Target, the sulfur relay protein TusB/DsrH from Colwelliaceae: MTILHIVRTSAFNDNKLDLCLRIVTEQDSIFLIDDGVYNIAHPKLLQQLDTIEIFALTEHLDARALKVTNSKIKTADFSTLVSLTNLAEKTITWQ

Starting minibinder, 65 residues: DSMSEEEILERLRAAARAFARKHGLDVEDAEEIVDAEAPNNLGDSEDELLDFLMELLEKFAERLQ

Predicted complex (target, then binder):
Amino acid sequence: MTILHIVRTSAFNDNKLDLCLRIVTEQDSIFLIDDGVYNIAHPKLLQQLDTIEIFALTEHLDARALKVTNSKIKTADFSTLVSLTNLAEKTITWQ
Amino acid sequence: DSMSEEEILERLRAAARAFARKHGLDVEDAEEIVDAEAPNNLGDSEDELLDFLMELLEKFAERLQ
């Protein structure tokens, strides 16, 4: 089963990413939006870069003046988010 | 006949709590998995929602930090 995990909150502030990471498999993807884009620098997420595809929404990064510094995190727009949601068998939102 | 989204969520949370108690998991974490799963999938039947929830809870129970 392929799951798209949308993460809307920062692991600096809550446990939502922790719960997500206990469930996520290598077939899944993580898409960071809203305050979830702060996770691009979080050690727990960085440990997963080789096993799980990770996306961050460009508009929400820009709104927070954040830049992705690791080439394994893909920046993406809303159309990509919609496409990934349509391709995944299930979508889960951590918020 | 018709069940509100709140009633469906509470039945899913009750199932998650029962699972957590049976498997020694944190009850609040199990309920947070319901809150993550259900909003995107409320067009599904309650049985489909419950099946997916049980799959997620099994993964959660099998993985240790």

The site combines a helical stretch of the target, including Lys16, Leu19, Arg22 and Ile23, with the strand from Lys90 to Trp94 and nearby Met1, Ile3, Thr25 and Asp28. The binder meets it mainly through its second and third helices.

All structures and outcomes here are computed predictions, untested by experiment. Each variant makes one change to the baseline, the best binder so far.

## Position 56

What does lysine in place of Leu56 do? Predicted affinity falls sharply, and the model cannot place the binder reliably. This third-helix leucine rests against the target's Ile23 and Ile92, greasy neighbours that probably accommodate a charge poorly.

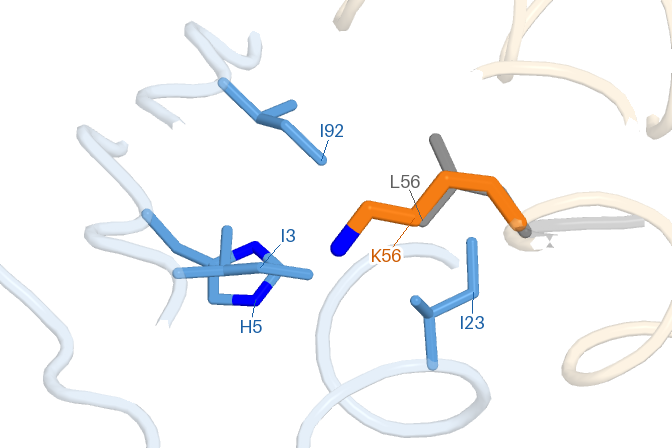
Lysine (orange) in place of Leu56 (gray), overlaid on the baseline pose, with target Ile3, Ile23 and Ile92 (blue). Only one of the repeated predictions is pictured each time, with dashes for its possible hydrogen bonds; only those that persist from model to model count as bonds in the text.

## Position 29

How does leucine in place of Asp29 fare? By the model, it is far less likely to bind, with no dependable pose. The second-helix aspartate touches target Leu19, but a hydrophobic neighbour evidently does not guarantee that leucine will suit.

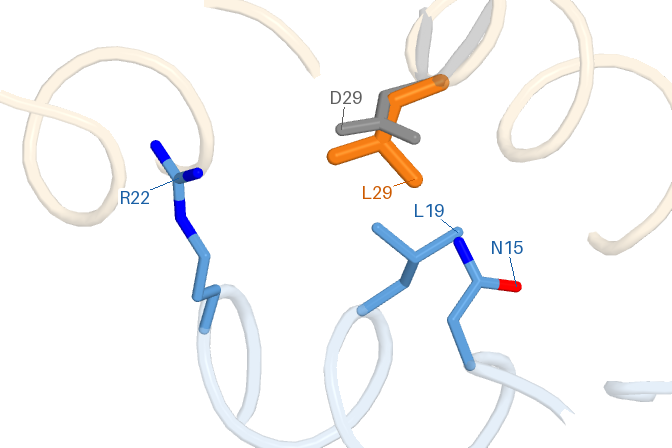
Leucine in place of Asp29, overlaid on the baseline pose near target Leu19.

## Position 32

What about tryptophan in place of Glu32? Predicted affinity decreases greatly, and the docking becomes uncertain. Glu32, on the second helix, lies against target Leu19, where a bulky ring may not fit.

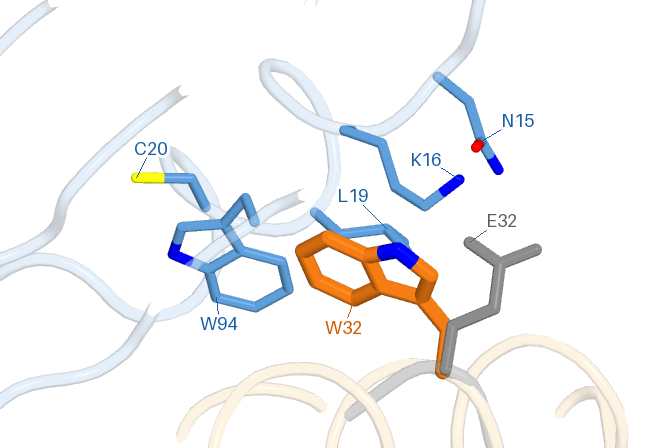
Tryptophan in place of Glu32, overlaid on the baseline pose near target Lys16, Leu19 and Trp94.

## Position 63

What follows from leucine in place of Arg63? Binding becomes much less likely, by the model, and no clear pose emerges. This loop arginine hydrogen-bonds to the backbone of target Arg22, Ile23 and Val24, which a leucine side chain cannot do.

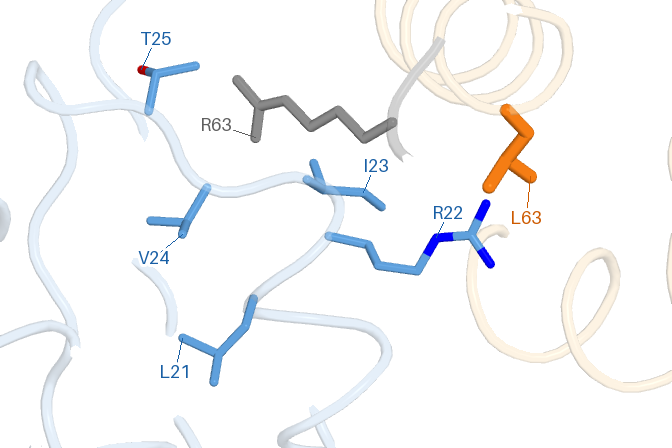
Leucine in place of Arg63, overlaid on the baseline pose near target Arg22, Ile23 and Val24.

## Position 60

How does glutamine in place of Phe60 compare? Predicted affinity drops steeply, leaving the pose in doubt. From the third helix, the ring covers target Leu19, Arg22 and Ile23, a surface that polar glutamine probably covers poorly.

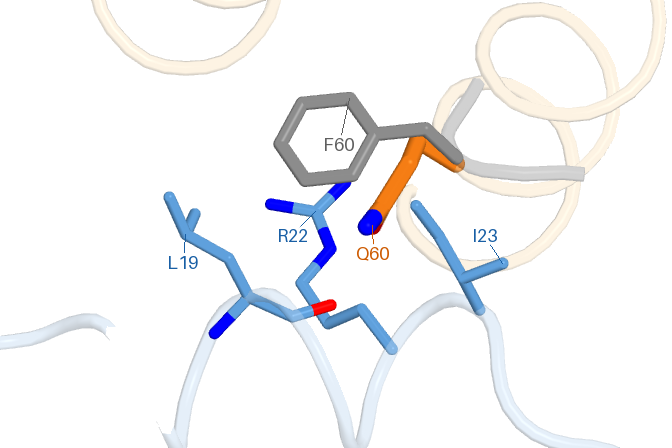
Glutamine in place of Phe60, overlaid on the baseline pose near target Leu19, Arg22 and Ile23.

## Position 40

What happens with lysine in place of Asn40? The model finds binding far less likely and settles on no arrangement. The second-helix asparagine touches target Thr91 and hydrogen-bonds with Thr93, backbone included. Lysine, longer and unable to accept hydrogen bonds, probably cannot reproduce this.

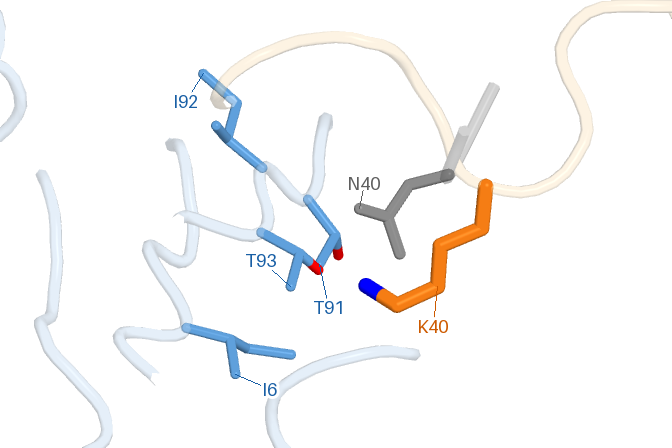
Lysine in place of Asn40, overlaid on the baseline pose near target Thr91 and Thr93.

## Position 59

Does glutamine in place of Lys59 matter? Predicted affinity decreases heavily, with no trustworthy pose. The third-helix lysine only grazes target Ile3, Arg22, Ile23 and Thr25, so its positive charge may matter more than those contacts.

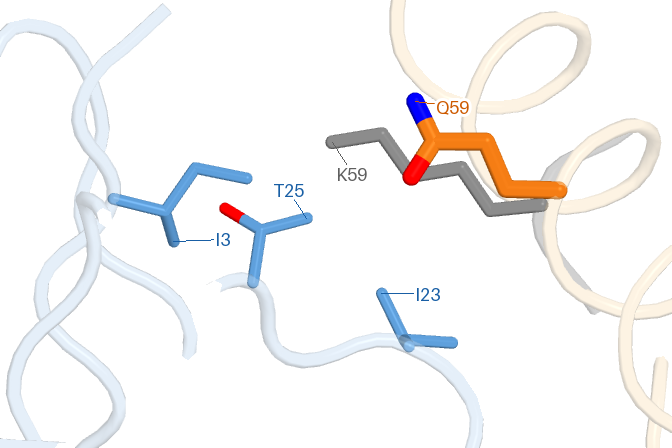
Glutamine in place of Lys59, overlaid on the baseline pose near target Ile3, Ile23 and Thr25.

## Position 55

And histidine in place of Glu55? This variant is much less likely to bind, by the model, and its placement is unreliable. The third-helix glutamate leans on target Met1, which hardly explains so large an effect.

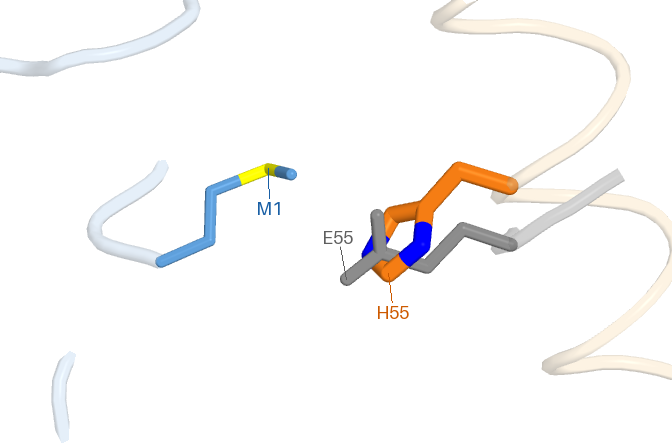
Histidine in place of Glu55, overlaid on the baseline pose near target Met1.

## Position 59 again

What does arginine in place of Lys59 do? Predicted affinity increases, and this variant becomes the baseline. Where lysine skimmed the target, arginine forms a salt bridge with Asp28, hydrogen-bonds to the backbone of Met1 and Ile23, and lies against Ile23 and Thr25. Its broad, charged tip probably reaches partners that neither lysine nor glutamine engages well.

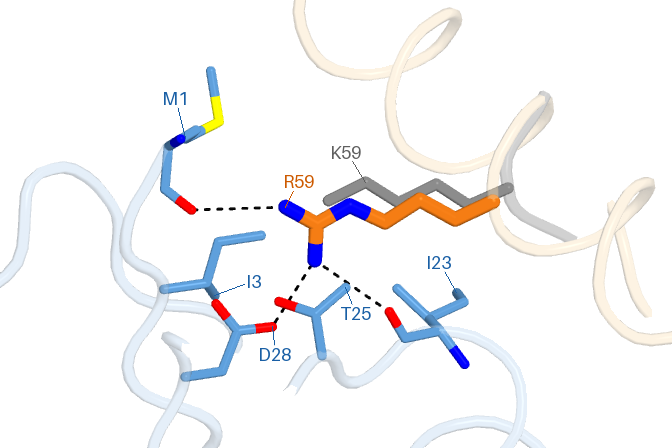
Arginine in place of Lys59, with target Met1, Ile23, Thr25 and Asp28.

## Position 33

How does asparagine in place of Ile33 fare? There is a large decrease in predicted affinity, and the pose is unresolved. The second-helix isoleucine meets target Ile23, a hydrophobic pairing that a polar amide would probably spoil.

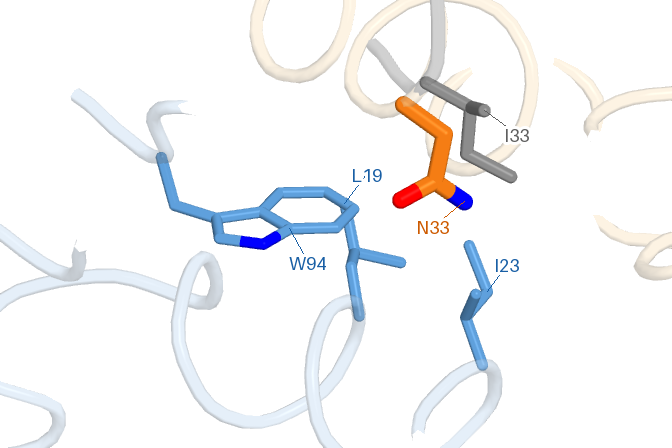
Asparagine in place of Ile33, overlaid on the baseline pose near target Leu19, Ile23 and Trp94.

## Position 36

What comes of serine in place of Ala36? Predicted affinity decreases. This second-helix position still touches target Trp94 but loses its backbone hydrogen bond with Thr93. Binder Glu37 gains contact with target Ile92, while binder Ile33, Arg63 and Leu64 lose contacts around the target's helix, suggesting that the hydroxyl shifts the fit.

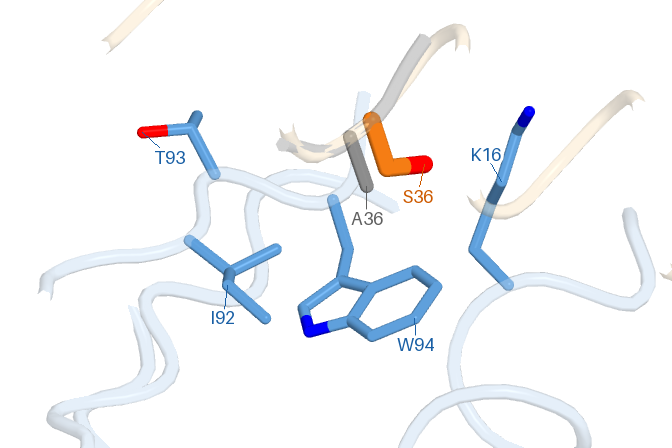
Serine in place of Ala36, with target Ile92, Thr93 and Trp94.

## Position 37

What about isoleucine in place of Glu37? Predicted affinity increases greatly, and the change joins Arg59 in the baseline. Either side chain, on the second helix, only brushes target Ile92. Binder Pro39 gains contact with target Thr93, while binder Leu56 and Leu64 lose theirs with target Ile92 and Arg22, respectively. These contacts do not explain the gain, though removing a charge beside a hydrophobic residue may help.

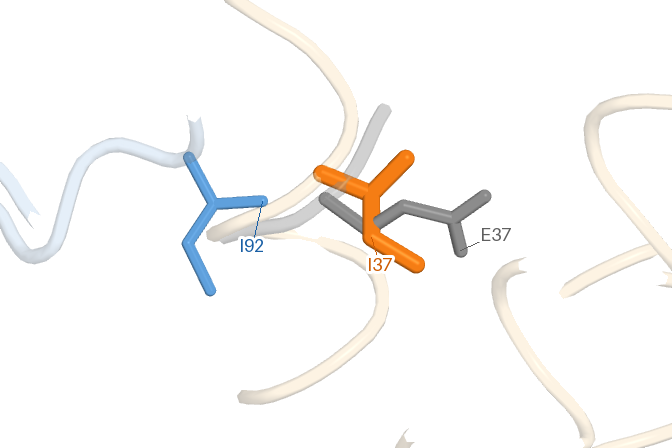
Isoleucine in place of Glu37, with target Ile92.

## Position 36 again

How does phenylalanine in place of Ala36 compare? By the model, it is far less likely to bind. The ring reaches target Lys16 and Leu19 as well as Trp94, but the backbone bond to Thr93 disappears. Binder Leu56 regains target Ile92, while binder Ile33, Pro39 and Asn40 lose packing. As with serine, outgrowing alanine seems to prevent a close approach to the strand.

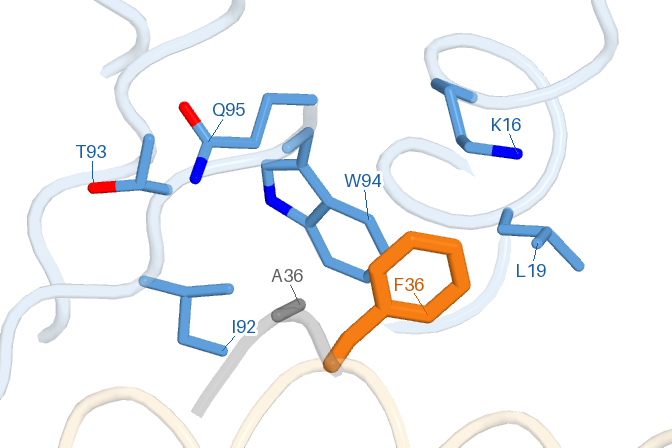
Phenylalanine in place of Ala36, with target Lys16, Leu19, Thr93 and Trp94.

## Position 32 again

Does aspartate in place of Glu32 make a difference? Predicted affinity is about the same, so the baseline stands. Glutamate by now forms a salt bridge with target Lys16. Aspartate loses the bridge but touches target Lys16 and Leu19, and binder Leu56 regains target Ile92. A modest acidic side chain may be enough here.

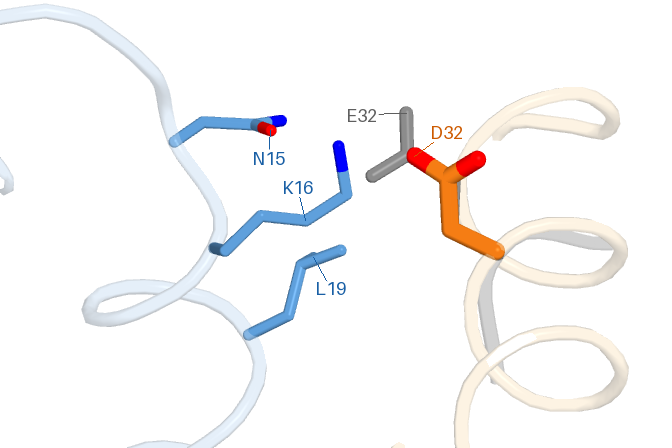
Aspartate in place of Glu32, with target Lys16 and Leu19.

## Position 52

What happens with leucine in place of Phe52? The model rates binding about equally likely, and the change is not kept. The third-helix ring spans target Met1, Ile3, Lys90 and Ile92, whereas leucine retains only Lys90. Renewed contact between binder Leu56 and target Ile92 may compensate.

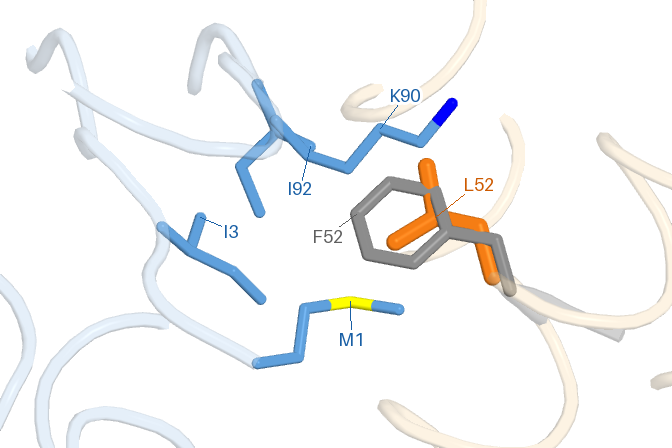
Leucine in place of Phe52, with target Met1, Ile3, Lys90 and Ile92.

## Position 44

And tyrosine in place of Asp44? Predicted affinity holds roughly steady, so aspartate stays. This loop position trades a salt bridge with target Lys90 for packing against it. New contacts from binder Ala36 to target Ile92 and binder Leu64 to target Arg22 may help offset the loss.

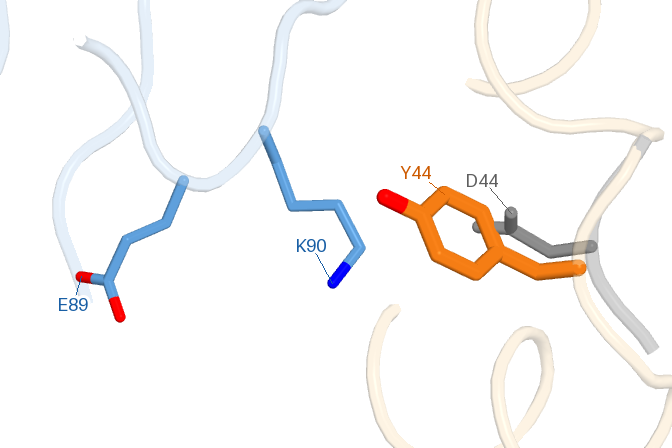
Tyrosine in place of Asp44, with target Glu89 and Lys90.

## Position 63 again

What does glutamate in place of Arg63 do? It leaves predicted affinity essentially unchanged and is not carried forward. Hydrogen bonds with target Leu21, Arg22 and Val24 vanish, while contact with Arg22 remains. Those bonds appear dispensable in this baseline.

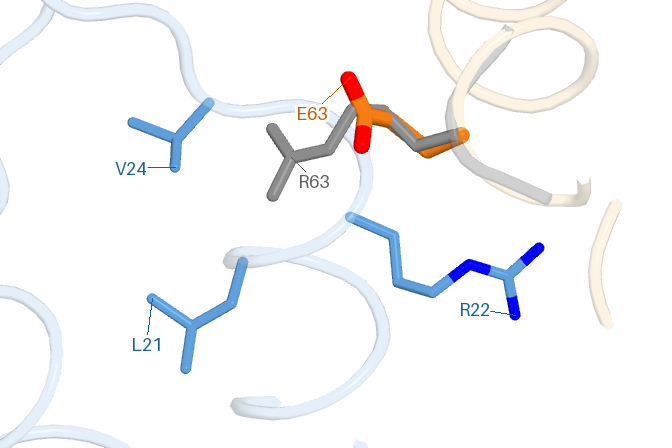
Glutamate in place of Arg63, with target Leu21, Arg22 and Val24.

## Position 51

How does glutamate in place of Asp51 fare? Predicted affinity scarcely moves, and the baseline is retained. Neither residue keeps a consistent contact with the target from this third-helix position, which probably explains the indifference.

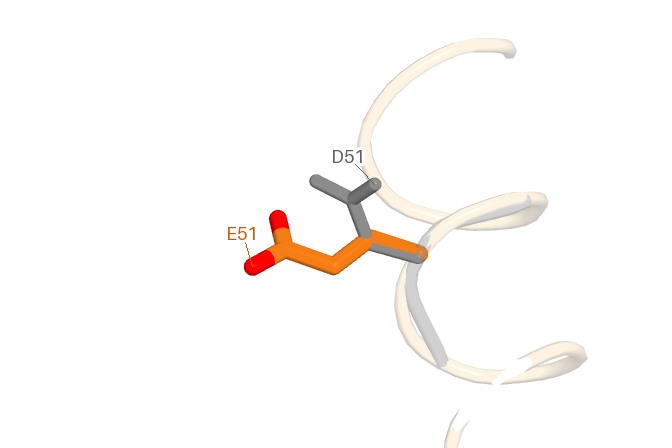
Glutamate in place of Asp51, with no target residue close enough to draw.

## Position 63 revisited

What about asparagine in place of Arg63? By the model, it is about as likely to bind, so arginine stays. Asparagine touches target Arg22 and hydrogen-bonds to its backbone, but loses the bonds to Leu21 and Val24. Polarity may matter more than charge here, although leucine was tried on an earlier, perhaps less forgiving baseline.

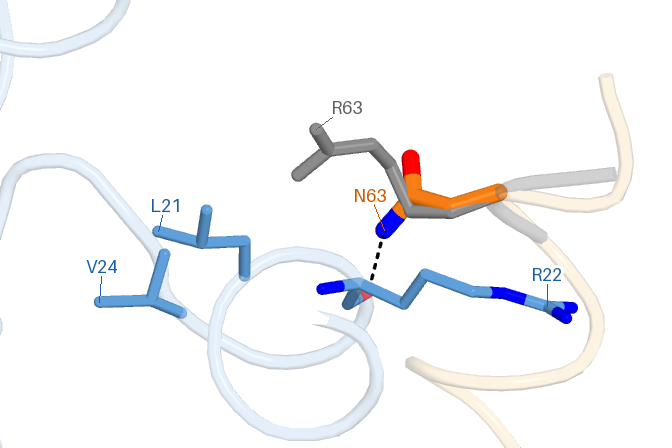
Asparagine in place of Arg63, with target Leu21, Arg22 and Val24.

## What the target wants

The best design has arginine in place of Lys59 and isoleucine in place of Glu37, with a confidently modelled interface and far higher predicted affinity than the start.

Its sequence: DSMSEEEILERLRAAARAFARKHGLDVEDAEEIVDAIAPNNLGDSEDELLDFLMELLERFAERLQ

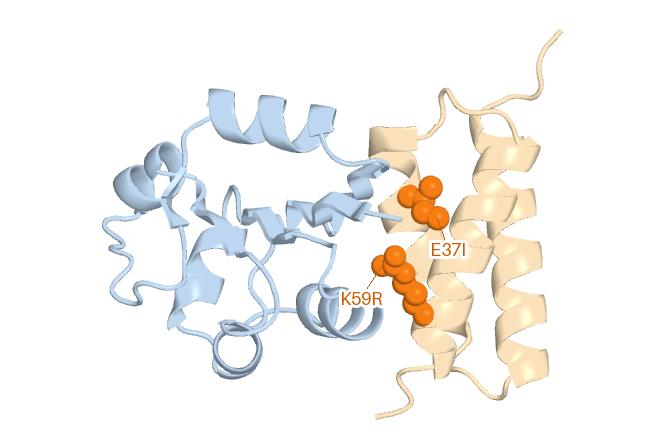
The final complex, with the target pale blue, the binder pale orange, and the changed Ile37 and Arg59 as orange spheres.

Along the target's strand, the predictions favor a tiny alanine at binder position 36, allowing a backbone hydrogen bond to target Thr93, and a hydrogen-bonding asparagine at 40. Binder Pro39 and Asn41 also meet the strand but were not varied. Against the target's helix, they favor hydrophobic side chains at binder positions 33 and 60. Arginine suits 59, where it reaches target Asp28 and nearby backbone, and isoleucine is preferred to glutamate at 37, for unclear reasons.

On the improved baseline, binder positions 32, 44, 51, 52 and 63 tolerate the changes tried, even when a salt bridge or hydrogen bonds are lost. The predictions argue against enlarging Ala36, putting polar residues at 33 or 60, placing lysine at 40 or 56, or removing the charge at 59. Judging from the starting design alone, they also disfavor leucine at 29 or 63, tryptophan at 32 and histidine at 55.